# A nanobody against a KH domain protein, substitution by substitution

The starting design is a nanobody (VHH) that sits against helices and neighbouring loops of a KH domain protein from Candidatus Micrarchaeota, using its three CDR loops and part of its framework. All structures and binding outcomes here are computed predictions, and none has been measured.

Target sequence: MTEFVKIPIERIKVFVGKDGSTKKKLEKKCNVEFNIDSDGDVELIGDPADIFFARDIVKAIGRGFTPEEALRLLEHDYGLYIIPLKDYAHSEKAITRLKGRVIGEKGKIKYNIEEATDSLISIYGNTIAIIAKIDTMEYAKEAIGMLIDGARHTSVLGYLAKTKREIWEARLKGHN

Starting nanobody: EVQLVESGGGLVQAGGSLRLSCVASGITSRLYAAAWYRQPPGNERDWVATIKGSQTAYADSVKGRFTVSRDNAKNTLYLQMNSLEPEDTATYYCWDRGSKIWGQGTLVTVSS

The predicted pose of the binder on its target:
């Protein structure tokens, strides 16, 4: 079975790594073969289920995550979500402004979202991508959505504080 | 100790429907990223369907007839099988990506 995933040309070096070492590590961890060309087309070869799970790792590296970050997607209950900023903004200037809002001064907003929701966020090109557990993904998406919609930072921080309490309370009640 | 237990197999007439279940047991087990395979009598195990969160994929032979789904609250993976054909006769296995564990299988027999 074979499938293709395209990544930006600028991400090829990250995917392959020094002397192909990153690619080999990813192949072993994912149980697939990767063939990548100079245009960033990544061919995945293997069992269909393994390809299905590996494609998200390739996509995550393409959206700016490190290989180590992307490998979280092999752990229990982790998923990838990609927000295409062109759905929300009509110009490169508007996209740059949205990226700036999500990053925040010295990266503080991005950090606060990641900390509150136990997520990884990558802001790369025209996308914002999230790696998070299934039970916290919606909280991260909502926080980013508020920023995209122009909500004040104080409102987003209030939401994140509520989110941390809800997660903590769910853990105390117990089992999932 | 993580275990996967399939159920819901049986004898069904062609054109009929069955719903298979796969229940995960264990403290940390979840079927967020999982797959169904089947092994027809005397043949190798074939991939049927894969699920990760809301994303699904299907083998061409079952597209439009089978639906994989998951109940988060019950740690249960389902395979709804409609418009069954004799060629669907097989032992069906669930597989969990995170634990890399297989279930024991449940037999589906489709008679003409």
């Amino acid at each position: 079975m074979t499938e293709f995933v395209k990544i930006p040309i600028e991400r090829i070096k990250v995917f392959v790594g020094k002397d192909g070492s990153t690619k080999k590590k990813l192949e072993k961890k994912c149980n697939v073969e990767f063939n990548i060309d100079s245009d960033g087309d990544v061919e995945l070869i293997g069992d269909p289920a393994d390809i299905f799970f590996a494609r998200d790792i390739v996509k995550a590296i393409g959206r700016g995550f490190t290989p180590e970050e992307a490998l979280r997607l092999l752990e229990h209950d982790y998923g990838l979500y990609i927000i295409p900023l062109k759905d929300y903004a009509h110009s490169e200037k508007a996209i740059t402004r949205l990226k700036g809002r999500v990053i925040g001064e010295k990266g503080k907003i991005k950090y606060n979202i990641e900390e509150a929701t136990d997520s990884l966020i990558s802001i790369y090109g025209n996308t914002i991508a999230i790696i998070a557990k299934i039970d916290t993904m919606e909280y991260a998406k909502e926080a980013i959505g508020m920023l995209i919609d122009g909500a004040r930072h104080t409102s987003v921080l209030g939401y994140l504080a509520k989110t941390k309490r809800e997660i903590w309370e769910a853990r105390l009640k117990g089992h999932n | 100790e993580v275990q996967l237990v399939e159920s819901g197999g049986g004898l069904v007439q062609a054109g009929g429907s069955l719903r298979l279940s796969c229940v995960a047991s264990g403290i940390t087990s979840r079927l967020y990223a999982a797959a169904w395979y089947r092994q027809p009598p005397g043949n190798e195990r074939d991939w049927v369907a894969t699920i990760k969160g809301s994303q699904t994929a299907y083998a061409d032979s079952v597209k439009g007839r089978f639906t994989v789904s998951r109940d988060n609250a019950k740690n249960t993976l389902y395979l709804q099988m409609n418009s069954l054909e004799p060629e669907d006769t097989a032992t069906y296995y669930c597989w969990d990506r995170g634990s890399k564990i297989w279930g024991q299988g449940t037999l589906v027999t489709v008679s003409s």

Numbering runs sequentially along each chain and follows no antibody scheme.

The target's F53 lies against binder residues A33, T50, K52, W95 and R97, and its neighbour F52 against the binder's T50, K52 and A57. In the binder's framework, Y37 hydrogen-bonds to target D47 and W47 rests on target P48, while Y32 in CDR1 meets target D77 and I134.

Each step makes substitutions in the binder and is compared with the reference, the best design so far. Substitutions carry forward only when their design becomes the reference.

## CDR3 and the residues near the target's phenylalanines

The first step combines I51V in CDR2 with W95F and D96Q in CDR3. Binder I51 only grazes target F52 and F53, W95 lies against F53, and D96 has no lasting target contact. The combination is predicted to be severely damaging, and no reliable binding pose emerges. Shrinking the tryptophan may weaken the packing around target F53, but the three effects cannot be separated.

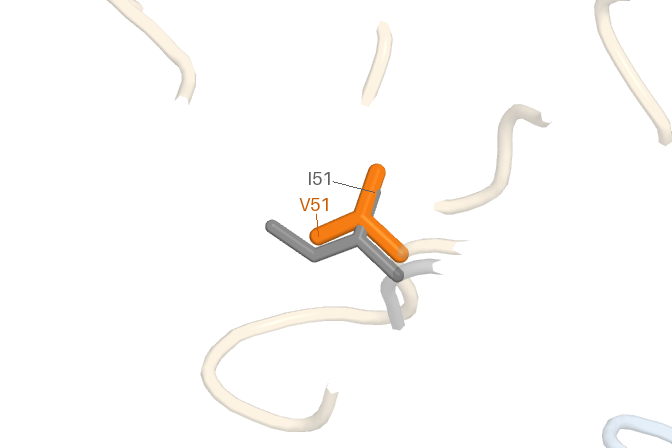
I51V, with the old side chain gray and the new one orange; target residues, blue in other close-ups, are too distant to appear. Each close-up shows one of several predicted models, with close polar atoms joined by dashes; only those that persist from model to model count as bonds in the text.

S99G removes a CDR3 side chain that has no steady partner on the target. It is predicted to be tolerated, and the reference stays. Glycine makes no lasting contact either, which suggests the serine adds little.

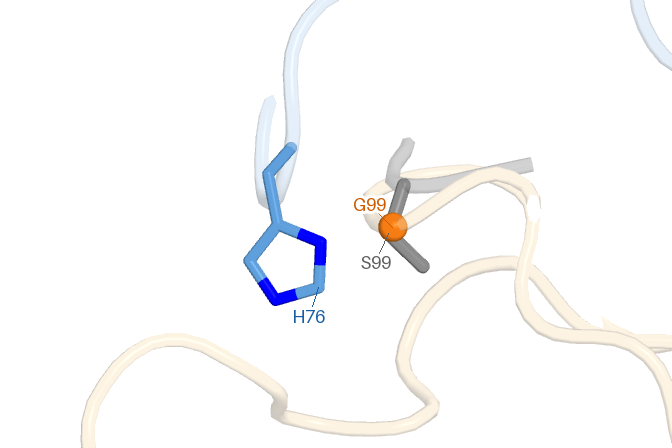
S99G beside target H76.

G98V adds a branched side chain where CDR3 brushes target H76. This is predicted to be advantageous and becomes the reference. The valine only skims target D77, so contacts do not explain the gain, although replacing a flexible glycine might steady the loop.

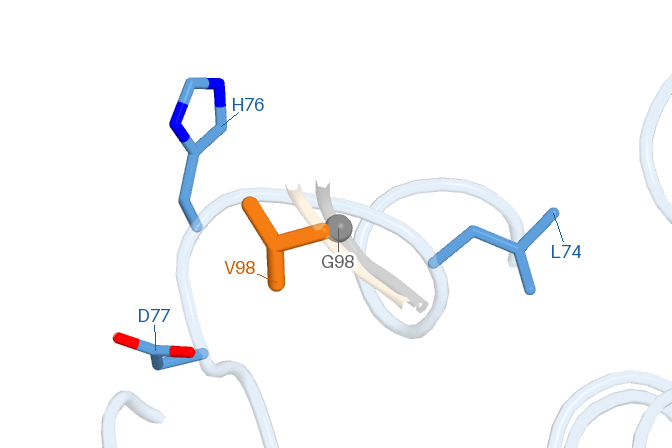
G98V with target L74, H76 and D77.

## CDR1 and CDR2 at the centre of the site

Next come A33R in CDR1 and T50V and K52L in CDR2. All three old residues touch target F53, the CDR2 pair also touch F52, and the lysine forms a salt bridge with target D56. Together the substitutions are predicted to be advantageous, and all enter the reference.

Binder R33 now lies along target F53 and L73 and hydrogen-bonds to the backbone of L73 and Y78. Binder V50 and L52 keep both phenylalanine contacts, V50 also reaches target A49, and binder V98 gains target E75. Better nonpolar packing and the backbone bonds plausibly outweigh the lost salt bridge, though no single substitution can take the credit.

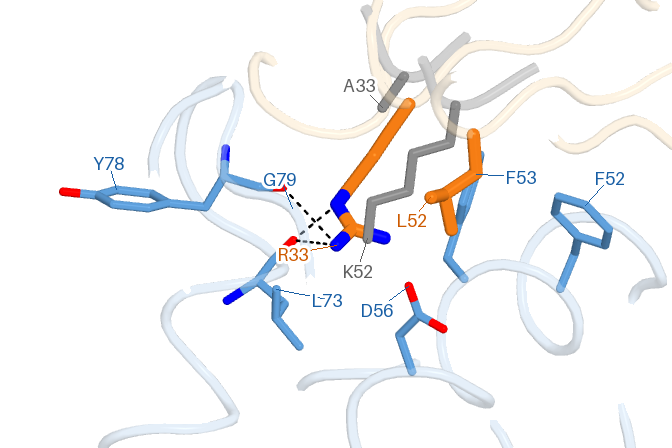
K52L and A33R among target F52, F53, D56, L73 and Y78.

R33Y exchanges that arginine, with its packing and its bonds to target L73 and Y78, for an aromatic ring. The change is predicted to be severely damaging, leaving no dependable pose. Tyrosine probably cannot reproduce arginine's flexible reach and array of hydrogen-bond donors.

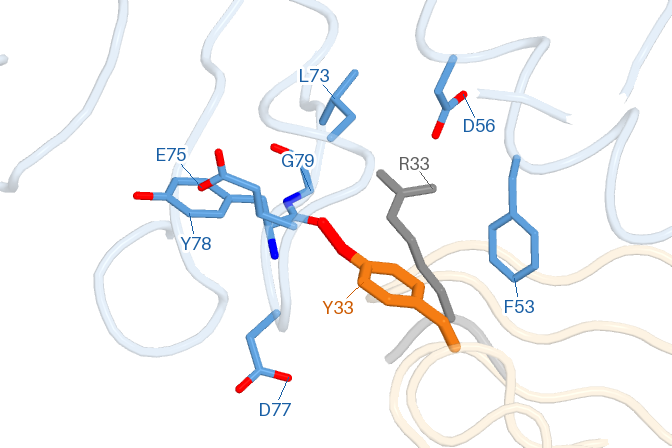
R33Y with target F53, D56, L73 and Y78.

A34L enlarges the next CDR1 residue, which scarcely meets target F53. It too is predicted to be severely damaging. Leucine gains no firmer hold on F53, and other contacts shift: binder I27 and D96 pick up target H76, and binder R33 bonds to the backbone of target E75. Meanwhile, the binder's R33 and R97 lose their packing on target L73 and L74, respectively. The extra bulk seems to displace the surrounding loops.

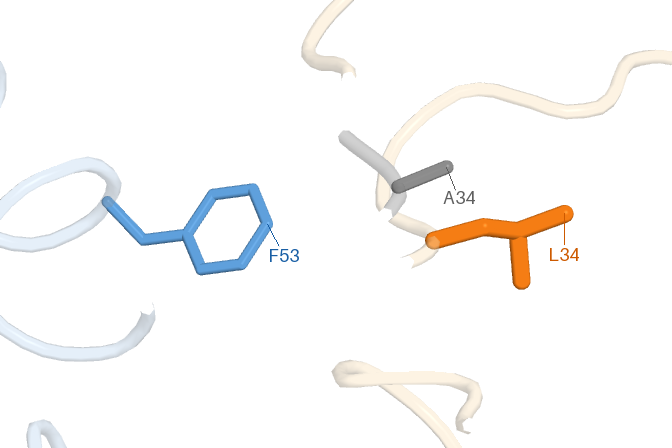
A34L near target F53.

## Around the target's E75–D77 loop

V98A trims the CDR3 valine that now rests on target E75 and H76. The smaller residue is predicted to be advantageous and joins the reference. Alanine keeps the same partners, so the contacts offer no clear explanation; a methyl group may simply fit more easily.

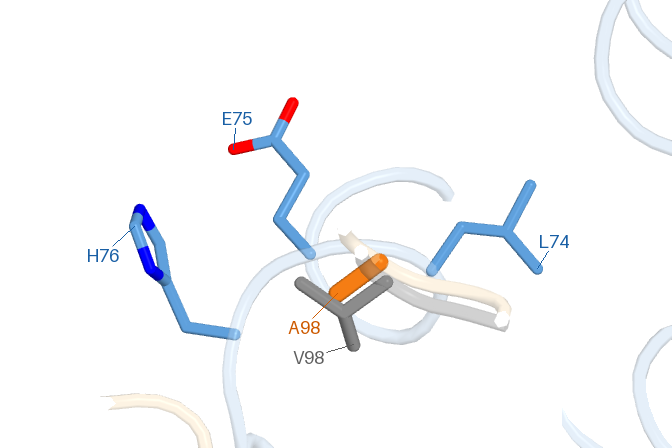
V98A against target L74, E75 and H76.

R30T shortens a CDR1 arginine that has only glancing contact with target D77, I134, H175 and N176. It is predicted to be tolerated and is not kept. Threonine brushes target H76 and D77, and binder R33 gains a salt bridge with target D56, without evident net benefit.

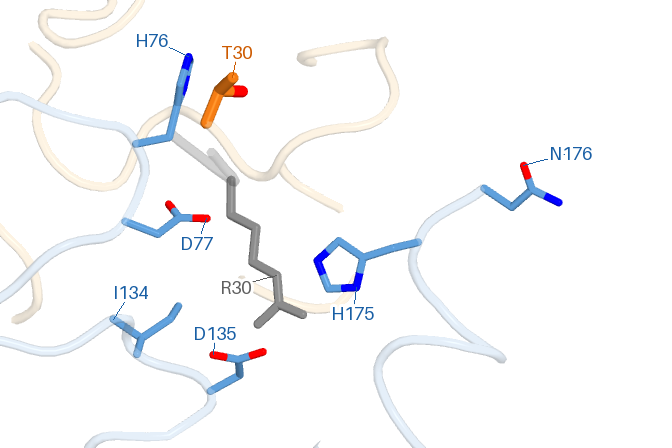
R30T with target H76, D77, I134, H175 and N176.

A34I puts a branched side chain in place of the alanine that skims target F53. The result is predicted to be damaging. Isoleucine still hardly reaches F53; binder R30 settles on target I134, but binder Y32 loses target D77. As with leucine, added bulk here probably disturbs how CDR1 sits.

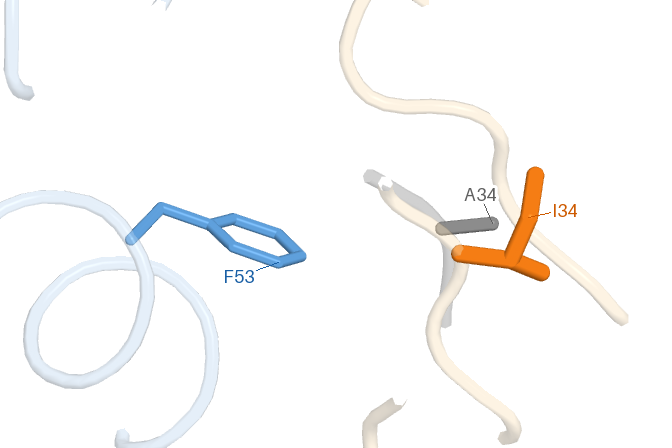
A34I near target F53.

Y32F, V50T and R97K arrive together. Binder Y32 lies against target D77, Y78, G79 and I134, and binder V50 against target A49, F52 and F53. Binder R97 touches target F53 and L74 and hydrogen-bonds to the backbone of target K29. The set is predicted to be severely damaging, with no trustworthy pose. Each change looks conservative, yet losing a hydroxyl, adding polarity beside phenylalanines or giving up a guanidinium group could each contribute.

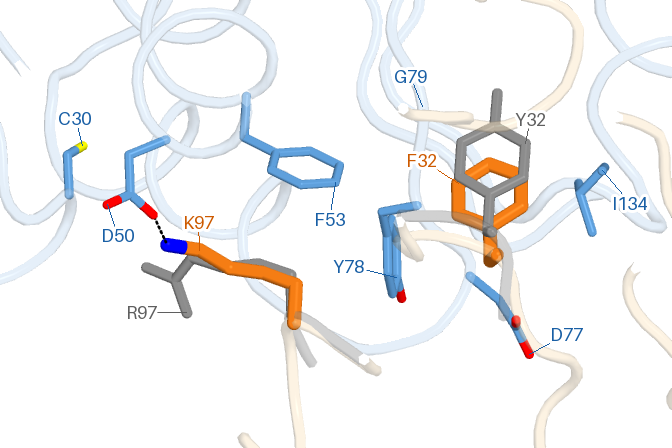
Y32F and R97K with target C30, F53, D77, Y78 and I134.

Another step joins T28R, Y32I and A98G. Binder T28 grazes target H76, Y32 covers target D77 to G79 and I134, and A98 rests on target E75 and H76. This trio is also predicted to be severely damaging, and the binder cannot be placed with confidence. Loss of the broad tyrosine ring is a plausible cause, though it is not tested alone.

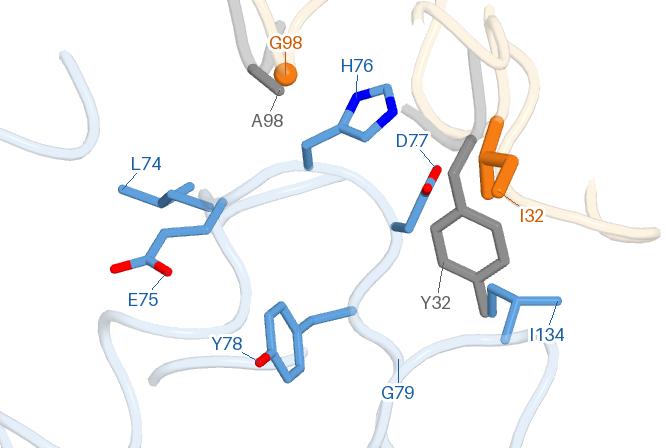
Y32I and A98G with target E75, H76, D77, Y78 and I134.

A98D introduces a negative charge where alanine meets target E75 and H76. On its own it is predicted to be severely damaging. Aspartate still touches H76 but sits close to the target's negatively charged D77. Binder Y32 loses its packing on target D77 and G79, and binder R33 its packing on target L73, suggesting that repulsion unsettles CDR1 as well.

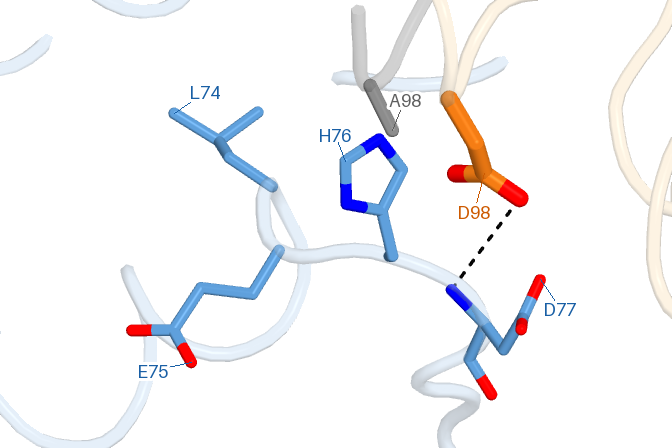
A98D with target E75, H76 and D77.

R30S replaces the arginine that loosely borders target D77, I134, H175 and N176. Serine is predicted to be tolerated, leaving the reference unchanged. It makes no steady contact, so the arginine's light touches appear dispensable.

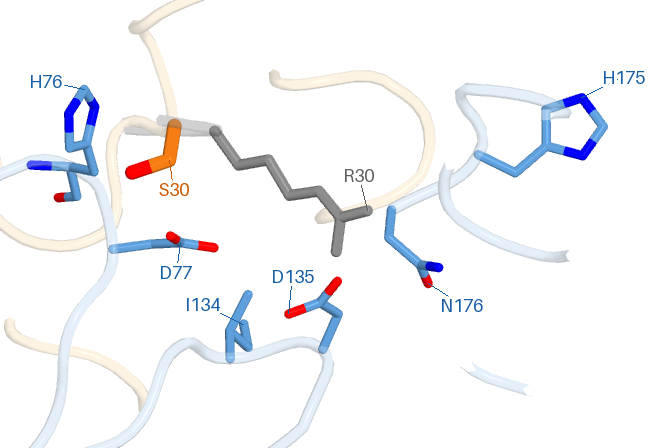
R30S with target H76, D77 and I134.

## The aromatic patch and the length of CDR1

V50F places a ring where the CDR2 valine nestles against target A49, F52 and F53. This is predicted to be severely damaging, and no convincing pose remains. The site accommodates threonine and valine, which are similar in size, so phenylalanine is probably too large despite being nonpolar.

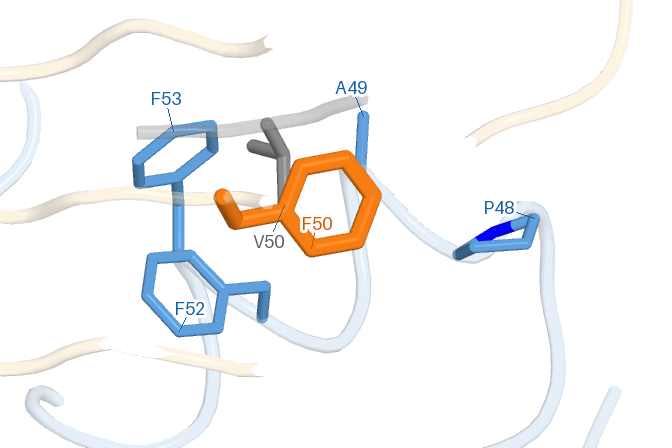
V50F with target P48, A49, F52 and F53.

R33S is combined with Q55N and A57G in CDR2. Binder R33 lies on target F53 and L73 and bonds to the backbone of L73 and Y78. Binder Q55 and A57 touch target F52, and Q55 also hydrogen-bonds to target R55. Shortening all three is predicted to be severely damaging, with no reliable complex. Support for both target phenylalanines may be lost at once, but each substitution's share is unknown.

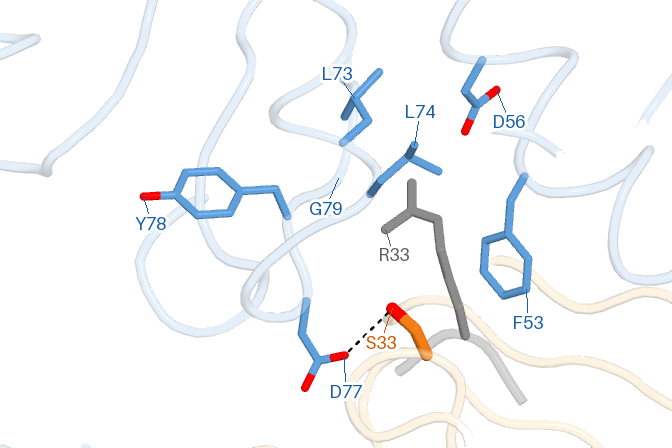
R33S with target F53, D56, L73 and Y78.

R30W brings a large ring to the position that skims target D77, I134, H175 and N176. It is predicted to be damaging. Tryptophan only brushes target H76, while binder I27 gains H76, binder S29 gains target D77, and binder R33 forms a salt bridge with target D56. These gains do not explain the decline; perhaps a rigid ring fits less well than a small or flexible side chain.

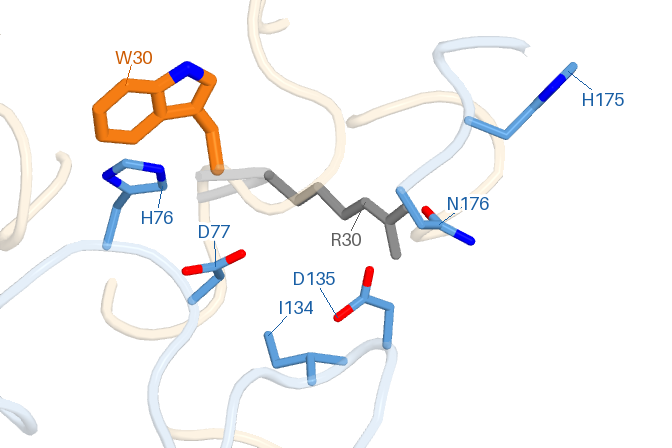
R30W with target H76, D77 and I134.

R33Y comes up again, now with alanine at binder position 98, replacing the same contacts with target F53, L73 and Y78. Once more it is predicted to be severely damaging and yields no credible pose. The repeat supports the inference that arginine's shape and hydrogen bonding matter here.

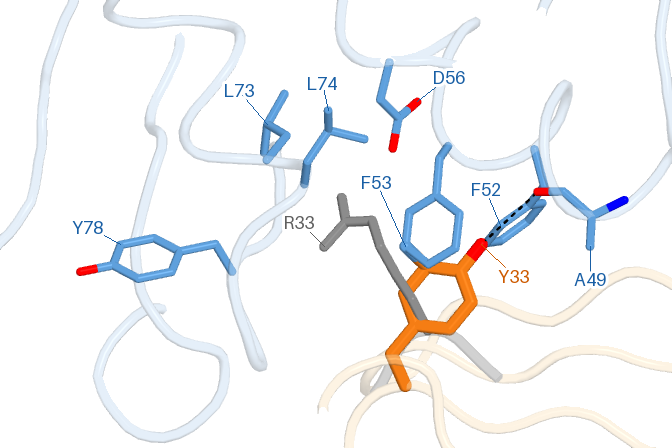
R33Y with target F52, F53, D56, L73 and Y78.

T28S, S29F and R30T rewrite a stretch of CDR1. Binder T28 grazes target H76, S29 has no steady partner, and R30 lightly touches target D77, I134, H175 and N176. The combination is predicted to be advantageous and becomes the reference.

Binder S28 makes no lasting contact, but F29 lies against target H76. Binder T30 touches target D77 and I134 and hydrogen-bonds to D77 through both backbone and side chain, while binder R33 gains the salt bridge with target D56. Since R30T alone is neutral, its neighbours appear to matter, perhaps because the phenylalanine helps position the threonine.

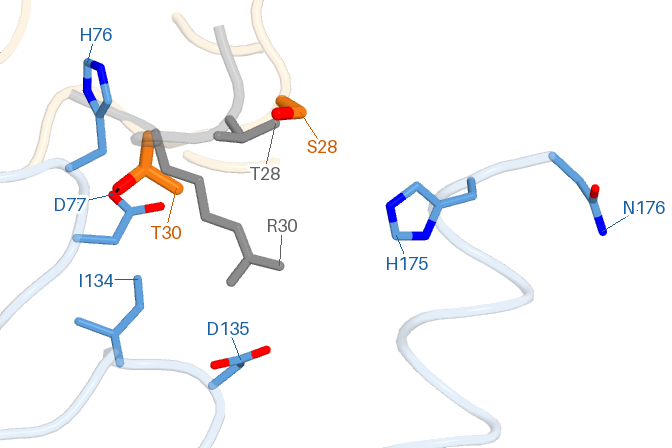
R30T and T28S with target H76, D77 and I134.

## The whole interface

This reference is the best design overall, predicted to be far better than the start and with a confidently modelled interface. It carries T28S, S29F, R30T, A33R, T50V, K52L and G98A.

Final nanobody: EVQLVESGGGLVQAGGSLRLSCVASGISFTLYRAAWYRQPPGNERDWVAVILGSQTAYADSVKGRFTVSRDNAKNTLYLQMNSLEPEDTATYYCWDRASKIWGQGTLVTVSS

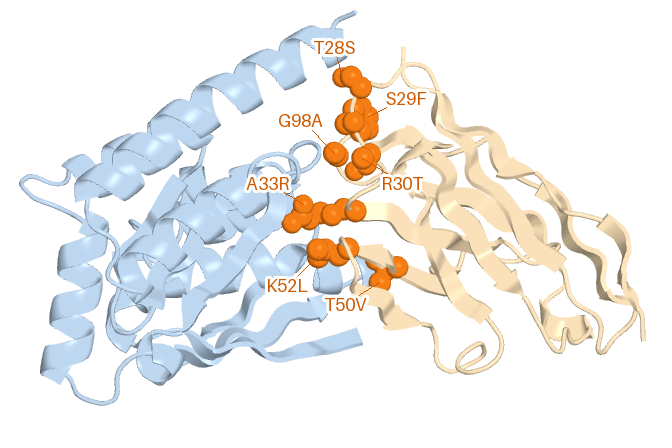
The final complex, with the target pale blue, the binder pale orange and side chains that differ from the start as orange spheres.

The predictions favor a binder that covers target F52 and F53 with moderately sized nonpolar side chains, here V50 and L52, flanked by Q55 and A57. They also favor arginine at binder position 33, which combines packing with hydrogen bonds to the target's backbone. Its salt bridge with target D56 appears in advantageous, tolerated and damaging steps alike, so that contact alone is a poor guide.

Around target H76 and D77, the favored binder residues are a small, uncharged A98, an aromatic Y32, and F29 with a hydrogen-bonding T30. Binder R97 anchors to the backbone of target K29, although it, like Y32, is only changed in combinations. Framework Y37 and W47 hold target D47 and P48 in both the starting and final designs, but are never varied.

In the binder, the predictions argue against replacing R33 with tyrosine, enlarging A34, placing a large ring at position 30 or 50, and putting a negative charge at position 98, beside the target's D77.